User: The target is an SRPBCC family protein from Pseudomonas: MTNAYASIKIDVDADQIWQLMGGFGSLPDWLPFVVESQLSEGGRVRHLKDIEGNVIIERLLSFNEAEKSYRYTIIEGPAPIKDYDSTLRVLTDVSGKSAKVEWFCTFTATHISQAEAESLFTQFYQDGLTALKQAVEAR
The starting antibody Fv is: VH: QVKLVESGGGVVQPGRSLRLSCEASGFIVGFYMMHWVRQAPGKGLEWVAVISTFRDKKYYADSVKGRFTISRDNSKNTVFMQMDSLRAEDTAVYYCHRVNSMRLFEDNYWGQGTLVTVSS VL: DIQMTQSPSTLSASVGDRVTITCRASQSTKKFLAWYQQKAGKAPKLLIYKASSLKSGVPSRFSGSGSETDFTLTISSLQPDDVATYYCQQFSVKSLTFGQGTKVEIK

In silico complex, binder last:
């Protein structure tokens, strides 16, 4: 079982972050790695294309508007992993004036070491959350 | 420590074949997009071919389509390029090049190159 | 296919001069543009990624700017060690595209 976790503090209220991040089809609006997203199956599946042209198909596992959180898995993708279970969520800071965004997952690495896979996904999440902060602040 | 070492270059007559190798260490080639880029003497850089991650999708510059074949052997951690029907304009130093789109291409490595000379 | 047009092809300047090299893409690149330095007989070396992000270990006199189709590499104060050929490169779906190169020389 391999894990990755990243978080970032953004000095805006959680609703502003969720307006951009919370749509299951919104990755191209804030995540530079993803250039296209199209929804199917009533919005429960997203068909992504990354900046290298790889197809990634992901399924929504749970969605909670009140908690500003969703979970998803990968049905099809180029990474050498399986049993990917990932969460994106927004938490209001104790001050109420800022929020914390968390992105974390569990998975099984196939054909690469767990340490290598952990490092790669942790860096991907950190870079992605930095891009989210920048996109929110530009709005 | 990431390292790429090209080999297999040499002098050949037009119409002949060569096979280039790019041996990698410090990473597993199957997890990365692997490119060949060439540079003719005194000229600029020209992209030649790419092999994708685990699905082995392959793409070529128009100038080499049908003559060059990129491949990968994960057990040897090596990328190959078979070059058939070589022409004088294929004379160049050939570089193996690794990029990583998940890091938005910050991770960017080149081998030292191997010289291919096609002359009569 | 995205084509990259780089100018000038050759640039001659004095030590301490501000040097500017431009690169124009035929289509918008979404900031996936890189700048490389190549010295004679060596492989290219990454200077700038994402149009403006400085690679670790690259001197701060190098900077990149631009967006969409027009990009610039700037050397704020040219040094003798900067004599080289410079290339822009677009990362595109399934391919790479390089500019033609700019040879930088000291007068």
């Amino acid at each position: 079982m391999t894990n990755a976790y990243a978080s970032i503090k953004i000095d805006v209220d959680a609703d502003q972050i969720w307006q951009l991040m919370g749509g299951f089809g919104s990755l191209p609006d804030w995540l530079p790695f993803v250039v296209e997203s199209q929804l199917s199956e009533g919005g429960r599946v997203r068909h992504l294309k990354d900046i290298e042209g790889n197809v990634i198909i992901e399924r929504l596992l749970s969605f909670n508007e009140a908690e500003k959180s969703y979970r998803y898995t990968i049905i099809e993708g180029p990474a050498p992993i399986k049993d990917y279970d990932s969460t994106l969520r927004v938490l209001t800071d104790v001050s109420g004036k800022s929020a914390k965004v968390e992105w974390f997952c569990t998975f099984t690495a196939t054909h690469i070491s767990q340490a290598e896979a952990e490092s790669l996904f942790t860096q991907f999440y950190q870079d992605g959350l930095t891009a989210l902060k920048q996109a929110v602040e530009a709005r | 420590q990431v390292k790429l070492v090209e080999s297999g270059g040499g002098v050949v007559q037009p119409g002949r074949s060569l096979r280039l190798s790019c041996e990698a260490s410090g990473f597993i080639v199957g997890f990365y997009m692997m490119h060949w880029v060439r540079q003719a003497p005194g000229k600029g850089l020209e992209w030649v071919a790419v092999i994708s991650t685990f699905r082995d999708k392959k793409y070529y510059a128009d100038s080499v389509k049908g003559r060059f074949t990129i491949s990968r052997d994960n057990s040897k951690n090596t990328v190959f390029m078979q070059m058939d029907s070589l022409r004088a304009e294929d004379t160049a130093v050939y570089y193996c090049h690794r990029v990583n789109s998940m890091r938005l291409f910050e991770d960017n490595y080149w081998g030292q190159g191997t010289l291919v000379t096609v002359s009569s | 296919d995205i084509q990259m047009t780089q100018s000038p092809s050759t640039l001659s300047a004095s030590v301490g001069d501000r040097v500017t090299i431009t690169c124009r893409a035929s289509q918008s690149t979404k900031k996936f543009l890189a700048w490389y330095q190549q010295k004679a007989g060596k492989a290219p070396k990454l200077l700038i990624y994402k149009a403006s992000s400085l690679k670790s270990g690259v001197p701060s006199r190098f900077s990149g700017s631009g967006s969409e189709t027009d990009f610039t590499l700037t050397i704020s104060s040219l040094q003798p060690d900067d004599v080289a050929t410079y290339y822009c490169q677009q990362f595109s779906v399934k391919s790479l595209t390089f500019g033609q190169g700019t040879k930088v020389e000291i007068k």
All structures and binding effects here are predicted by computation, not measured.

In the first step, light-chain K94 (numbering each chain sequentially) in CDR-L3 has no steady target contact. How would K94P change the interaction?

Advisor: It likely wouldn't change it. Proline only grazes the target's E52, while light-chain V93 leaves G53 and heavy-chain F31 leaves L120. The starting design stays.

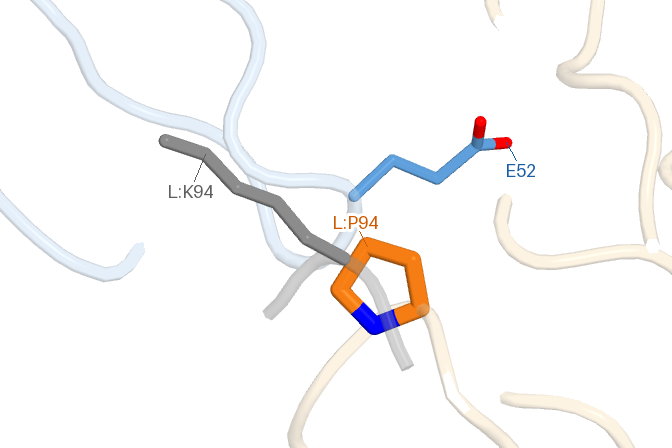
Light-chain K94P near E52, with the old side chain gray, the new one orange and target residues blue. Dashes in these pictures mark polar contacts in a single prediction; the discussion ignores those that don't recur across predictions.

User: Heavy-chain T53 in CDR-H2 also lacks a steady contact. Is T53K's predicted binding stronger or weaker?

Advisor: Weaker, so it is dropped. Lysine forms a salt bridge with the target's E52, but its length may be awkward here.

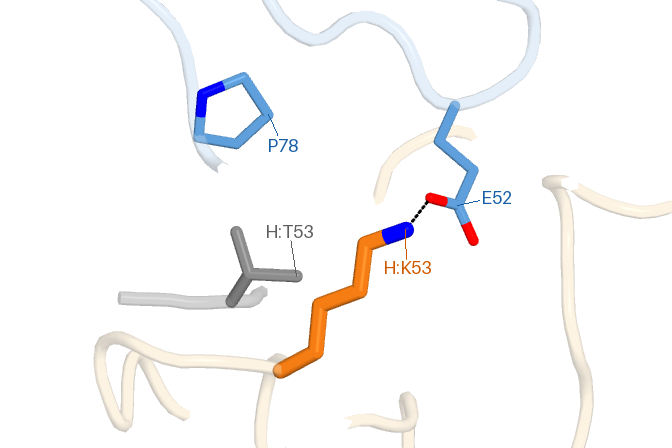
Heavy-chain T53K with target E52 and P78.

User: Heavy-chain V99 in CDR-H3 makes no consistent contact either. Is V99A deleterious to binding?

Advisor: Yes, it is predicted to be highly deleterious, and is discarded. No reliable binding arrangement emerges. Contacts don't explain this; valine may support the loop's shape.

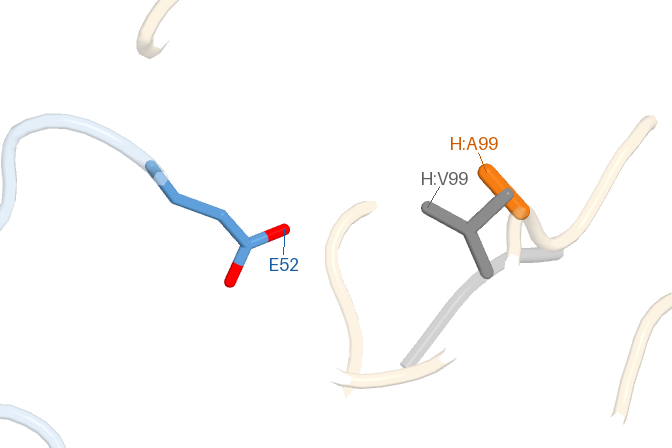
Heavy-chain V99A overlaid on the earlier pose, near target E52.

User: Heavy-chain I28 in CDR-H1 rests against the target's I112. What would I28T do to the interaction?

Advisor: It is predicted to strengthen it, giving the best design so far. Threonine hydrogen-bonds to the target's helical E116, with a backbone hydrogen bond as well. A small polar residue probably suits this acidic neighbor.

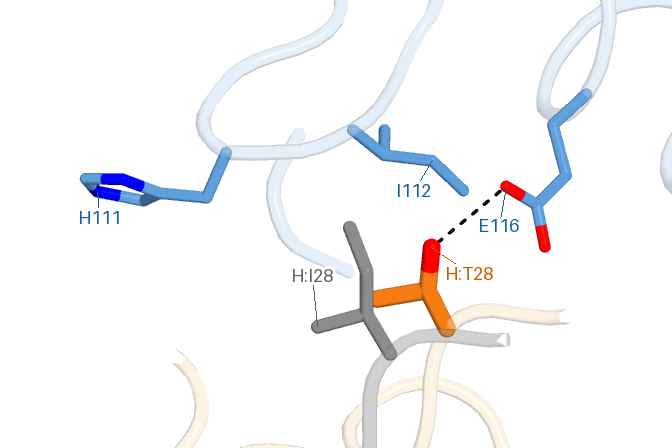
Heavy-chain I28T with target H111, I112 and E116.

User: Heavy-chain F31, in the same loop, now touches the target's I112, E116, A117 and L120. Stronger or weaker with F31M?

Advisor: Stronger, by prediction, and it is carried forward. Methionine keeps all but A117, and heavy-chain M102 gains contact with L120. A flexible side chain may help the two residues share that surface.

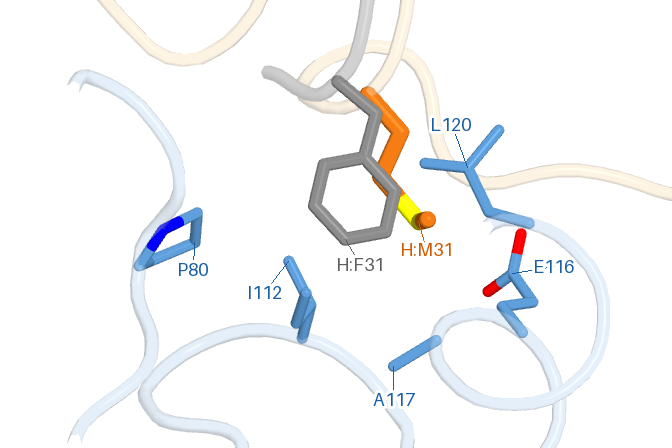
Heavy-chain F31M with target I112, E116, A117 and L120.

User: Heavy-chain M102 in CDR-H3 sits against the target's F33, L120 and F124. Does M102K harm binding?

Advisor: Yes, severely in the prediction, so methionine stays. The variant has no convincing docked position, probably because a charge is costly in this hydrophobic patch.

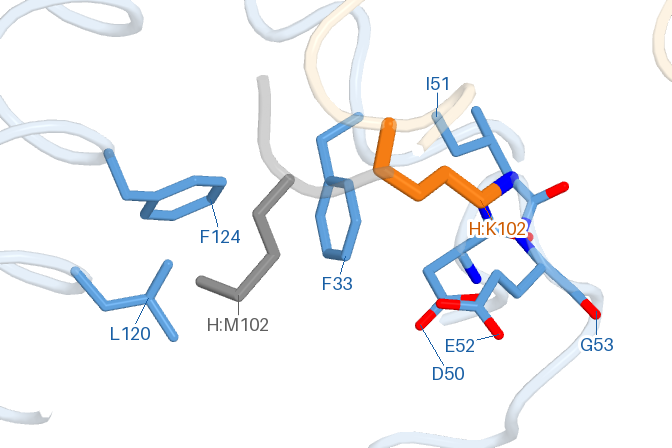
Heavy-chain M102K overlaid on the earlier pose, with target F33, L120 and F124.

User: Neighboring heavy-chain S101 touches the target's I51 and E52, hydrogen-bonding to E52. How would S101L affect the interaction?

Advisor: It is expected to weaken it greatly, and is dropped. Leucine touches both residues but cannot make the hydrogen bond. Light-chain F91 reaches I51, but heavy-chain T28 loses its bonds to E116 and M102 leaves L120. The added bulk probably shifts the fit.

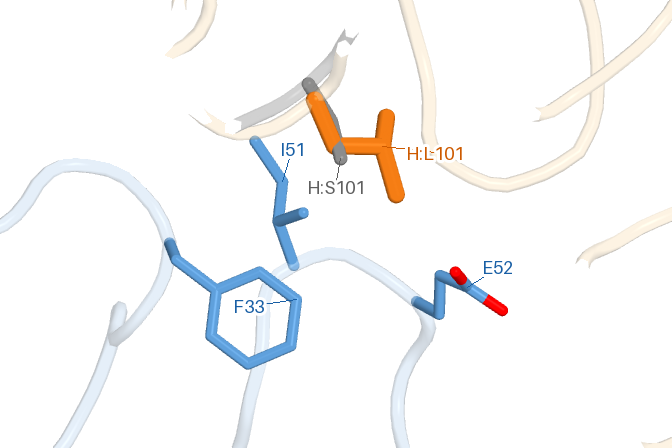
Heavy-chain S101L with target F33, I51 and E52, the old binder overlaid on the new pose.

User: Heavy-chain M31 contacts the target's I112, E116 and L120. Which describes M31Y's binding, stronger or weaker?

Advisor: Weaker, as modelled; methionine remains. Tyrosine trades E116 for P80, and heavy-chain M102 loses L120, although R103 gains a hydrogen bond to the target's Q123. The hydroxyl may suit this largely nonpolar patch poorly.

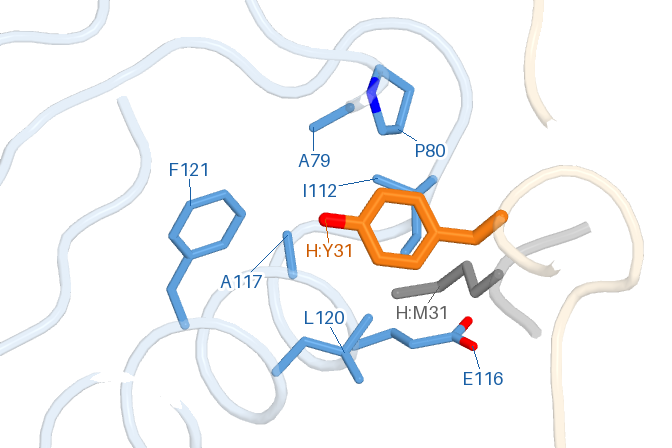
Heavy-chain M31Y with target P80, I112, E116 and L120.

User: Heavy-chain M102 touches the target's F33, L120 and F124, while heavy-chain R103 lies along Q123 and salt-bridges D127. Are M102F and R103Y together deleterious?

Advisor: Yes, the predicted damage is large, and neither is kept. No dependable complex emerges. Two rigid rings may crowd the target's helix, but neither replacement can be blamed individually.

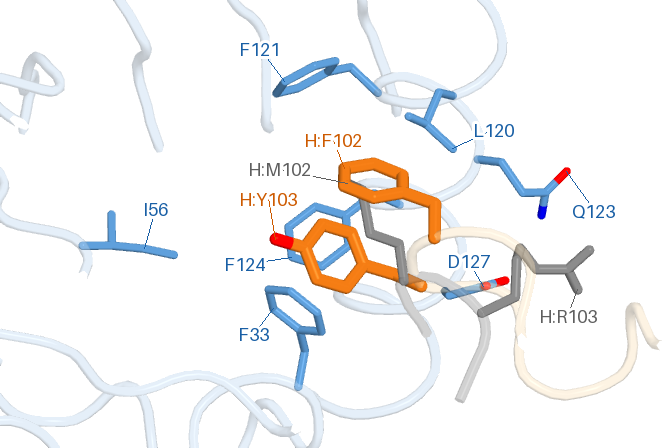
Heavy-chain M102F and R103Y overlaid on the earlier pose, with target F33, Q123, F124 and D127.

User: How would heavy-chain R103N alone change the interaction, given arginine's contacts with Q123 and D127?

Advisor: It is predicted to make little difference, so arginine stays. Asparagine merely brushes D127, and heavy-chain L104 loses the target's F33. The salt bridge seems dispensable, perhaps because water competes for those charges.

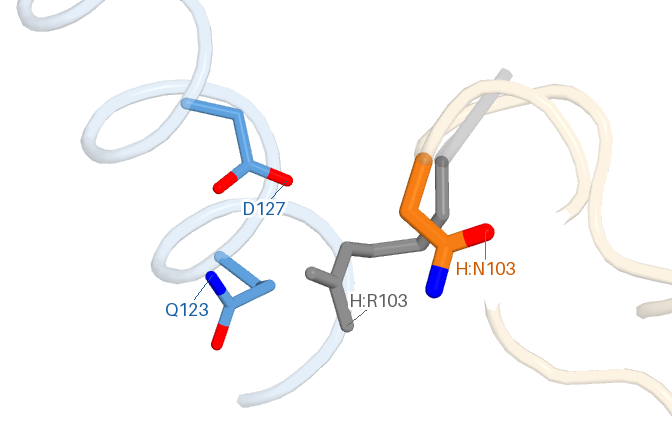
Heavy-chain R103N with target Q123 and D127.

User: In the best design so far, heavy-chain T53 hydrogen-bonds to the target's E52. Is T53S stronger or weaker?

Advisor: Its predicted binding is stronger, and it is adopted. Serine keeps that bond and adds a backbone hydrogen bond to E52, while light-chain F32 gains the target's P32. Losing a methyl probably allows a closer approach.

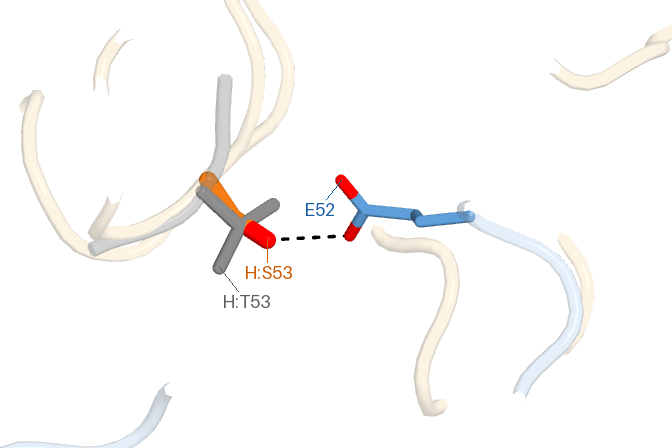
Heavy-chain T53S with target E52.

User: Heavy-chain S101 still touches I51 and hydrogen-bonds to E52. Is S101T detrimental?

Advisor: Yes, it is predicted to weaken binding, so serine stays. Threonine makes the same contacts, which leaves the loss unexplained; even one extra methyl may be too much here.

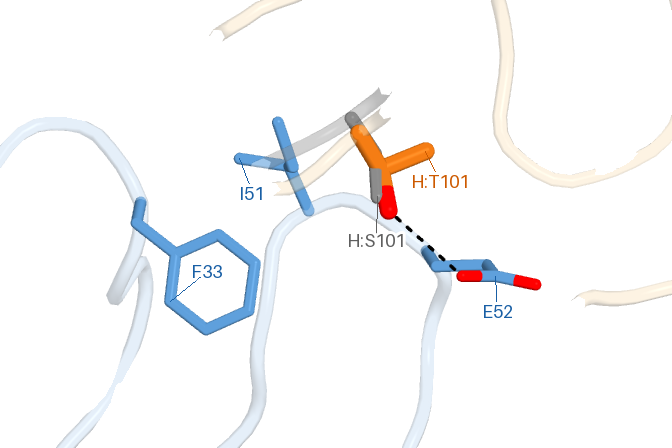
Heavy-chain S101T with target F33, I51 and E52.

User: Heavy-chain M31 meets I112, E116 and L120, and R103 meets Q123 and D127. What would M31F plus R103K do?

Advisor: They are expected to weaken the interaction, and are set aside. Phenylalanine keeps methionine's partners, and lysine retains Q123 and the D127 salt bridge. However, heavy-chain M102 loses L120 and light-chain F32 loses P32. The earlier preference for methionine may contribute, but this step cannot separate the replacements.

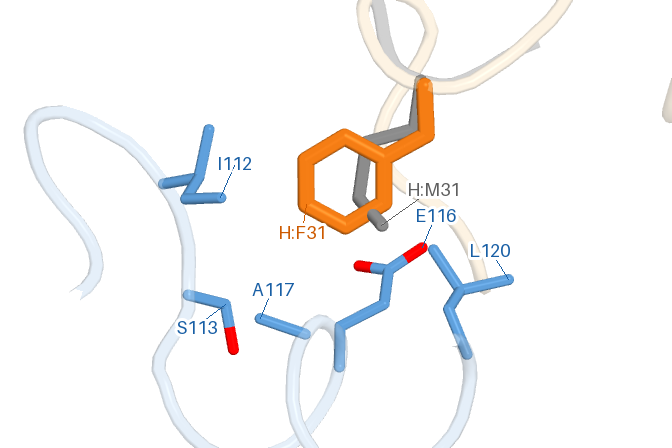
Heavy-chain M31F with target I112, E116 and L120.

User: Heavy-chain M31 has those same partners, and heavy-chain S52 in CDR-H2 only skims the target's E52. Stronger or weaker with M31F plus S52K?

Advisor: Stronger in the prediction, making this the best design so far. Phenylalanine touches P80, I112 and L120, lysine lies against E52, and heavy-chain T28 gains I112. Heavy-chain M102 again loses L120, and light-chain F32 loses P32. Lysine's reach and charge plausibly suit E52, though no salt bridge appears and it is never tested alone.

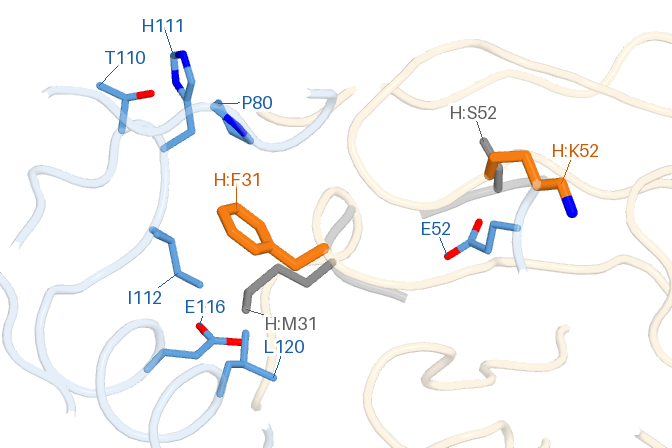
Heavy-chain M31F and S52K with target E52, P80, I112 and L120.

User: Heavy-chain S53 holds the target's E52 through hydrogen bonds, backbone included. Is S53N deleterious?

Advisor: Yes, greatly so by prediction, and it is dropped. Asparagine makes no lasting contact, although heavy-chain K52 now salt-bridges E52. As with lysine at 53, a larger residue seems a poor substitute for a compact hydroxyl.

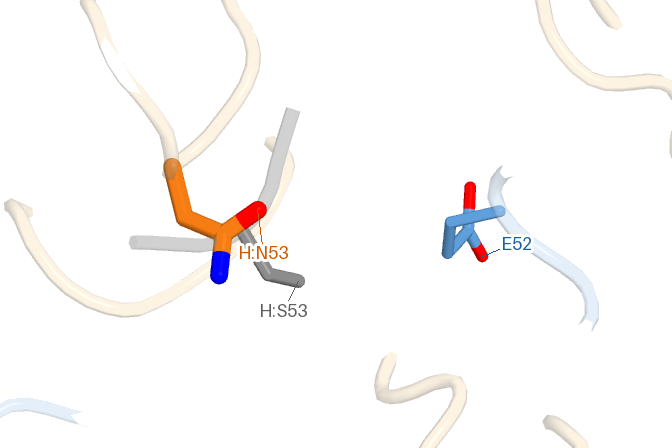
Heavy-chain S53N with target E52.

User: Heavy-chain S101 retains its I51 contact and E52 hydrogen bond. How would S101F alter the interaction?

Advisor: It would weaken it sharply, according to the prediction, so serine remains. The ring touches F33 and E52, without I51 or the hydrogen bond. Heavy-chain S53 loses its backbone bond, T28 leaves I112, and F31 trades P80 for E116. New polar links from heavy-chain K52 to E52 and R103 to Q123 apparently cannot offset the crowding.

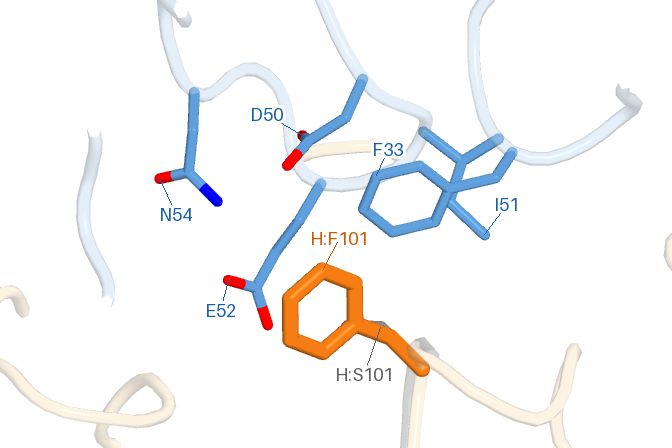
Heavy-chain S101F with target F33, I51 and E52.

User: Light-chain F32 in CDR-L1 leans on the target's I51. Is F32Y's binding stronger or weaker?

Advisor: Much weaker, as computed, and it is not kept. Tyrosine retains I51 and hydrogen-bonds to the target's P32 backbone, while heavy-chain K52 bonds to the E52 backbone. But heavy-chain S53 loses its backbone bond, T28 loses I112, and F31 swaps P80 for E116. Accommodating the hydroxyl may displace the heavy chain.

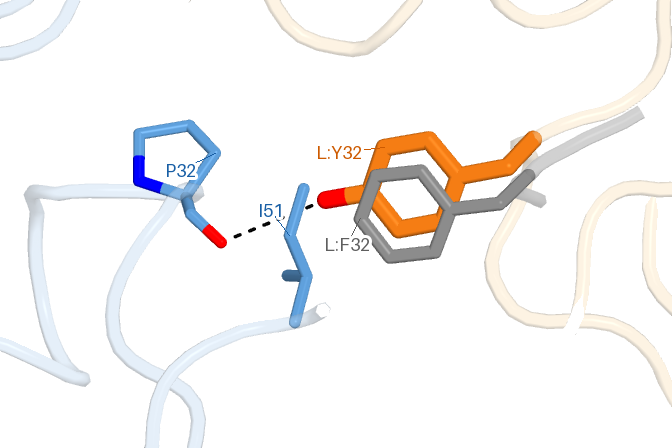
Light-chain F32Y with target P32 and I51.

User: Which design is best overall, and what does this target want?

Advisor: The best carries heavy-chain I28T, S52K and T53S, with position 31 back to phenylalanine. It is predicted to bind far better than the starting design, with a confidently modelled interface.
Its sequence is: VH: QVKLVESGGGVVQPGRSLRLSCEASGFTVGFYMMHWVRQAPGKGLEWVAVIKSFRDKKYYADSVKGRFTISRDNSKNTVFMQMDSLRAEDTAVYYCHRVNSMRLFEDNYWGQGTLVTVSS VL: DIQMTQSPSTLSASVGDRVTITCRASQSTKKFLAWYQQKAGKAPKLLIYKASSLKSGVPSRFSGSGSETDFTLTISSLQPDDVATYYCQQFSVKSLTFGQGTKVEIK

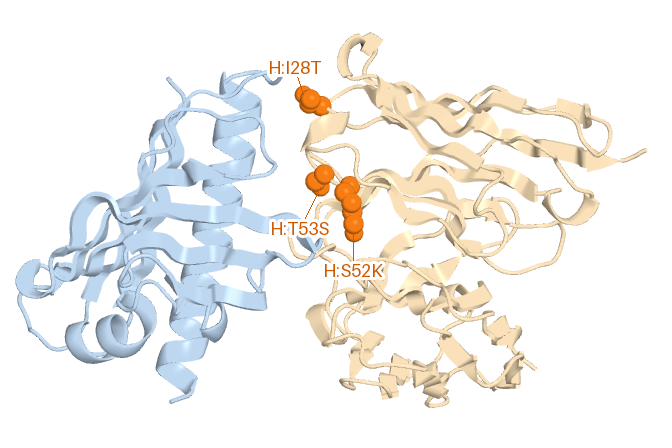
The final complex, target pale blue and binder pale orange, with side chains that differ from the start as orange spheres.

The predictions favor small hydroxyl residues facing the target's glutamates: heavy-chain S53 and S101 at E52, and T28 at E116. Heavy-chain M33 and K52 and light-chain V93 also surround E52.

Elsewhere they favor hydrophobic side chains. Heavy-chain M102 covers F33 and F124, L104 covers P32 and F33, and F54 lies along P78 to P80. Heavy-chain F105 and light-chain F32 meet I51. Heavy-chain 31 faces I112 and L120, with methionine preferred as a single replacement and phenylalanine doing well alongside K52. Heavy-chain 103 tolerates asparagine despite losing its salt bridge.

The predictions argue against enlarging heavy-chain 53 or 101, putting lysine at heavy-chain 102, trimming heavy-chain V99 to alanine, or placing tyrosine at heavy-chain 31 or light-chain 32. An added salt bridge or hydrogen bond appears to count for little when the surrounding fit suffers.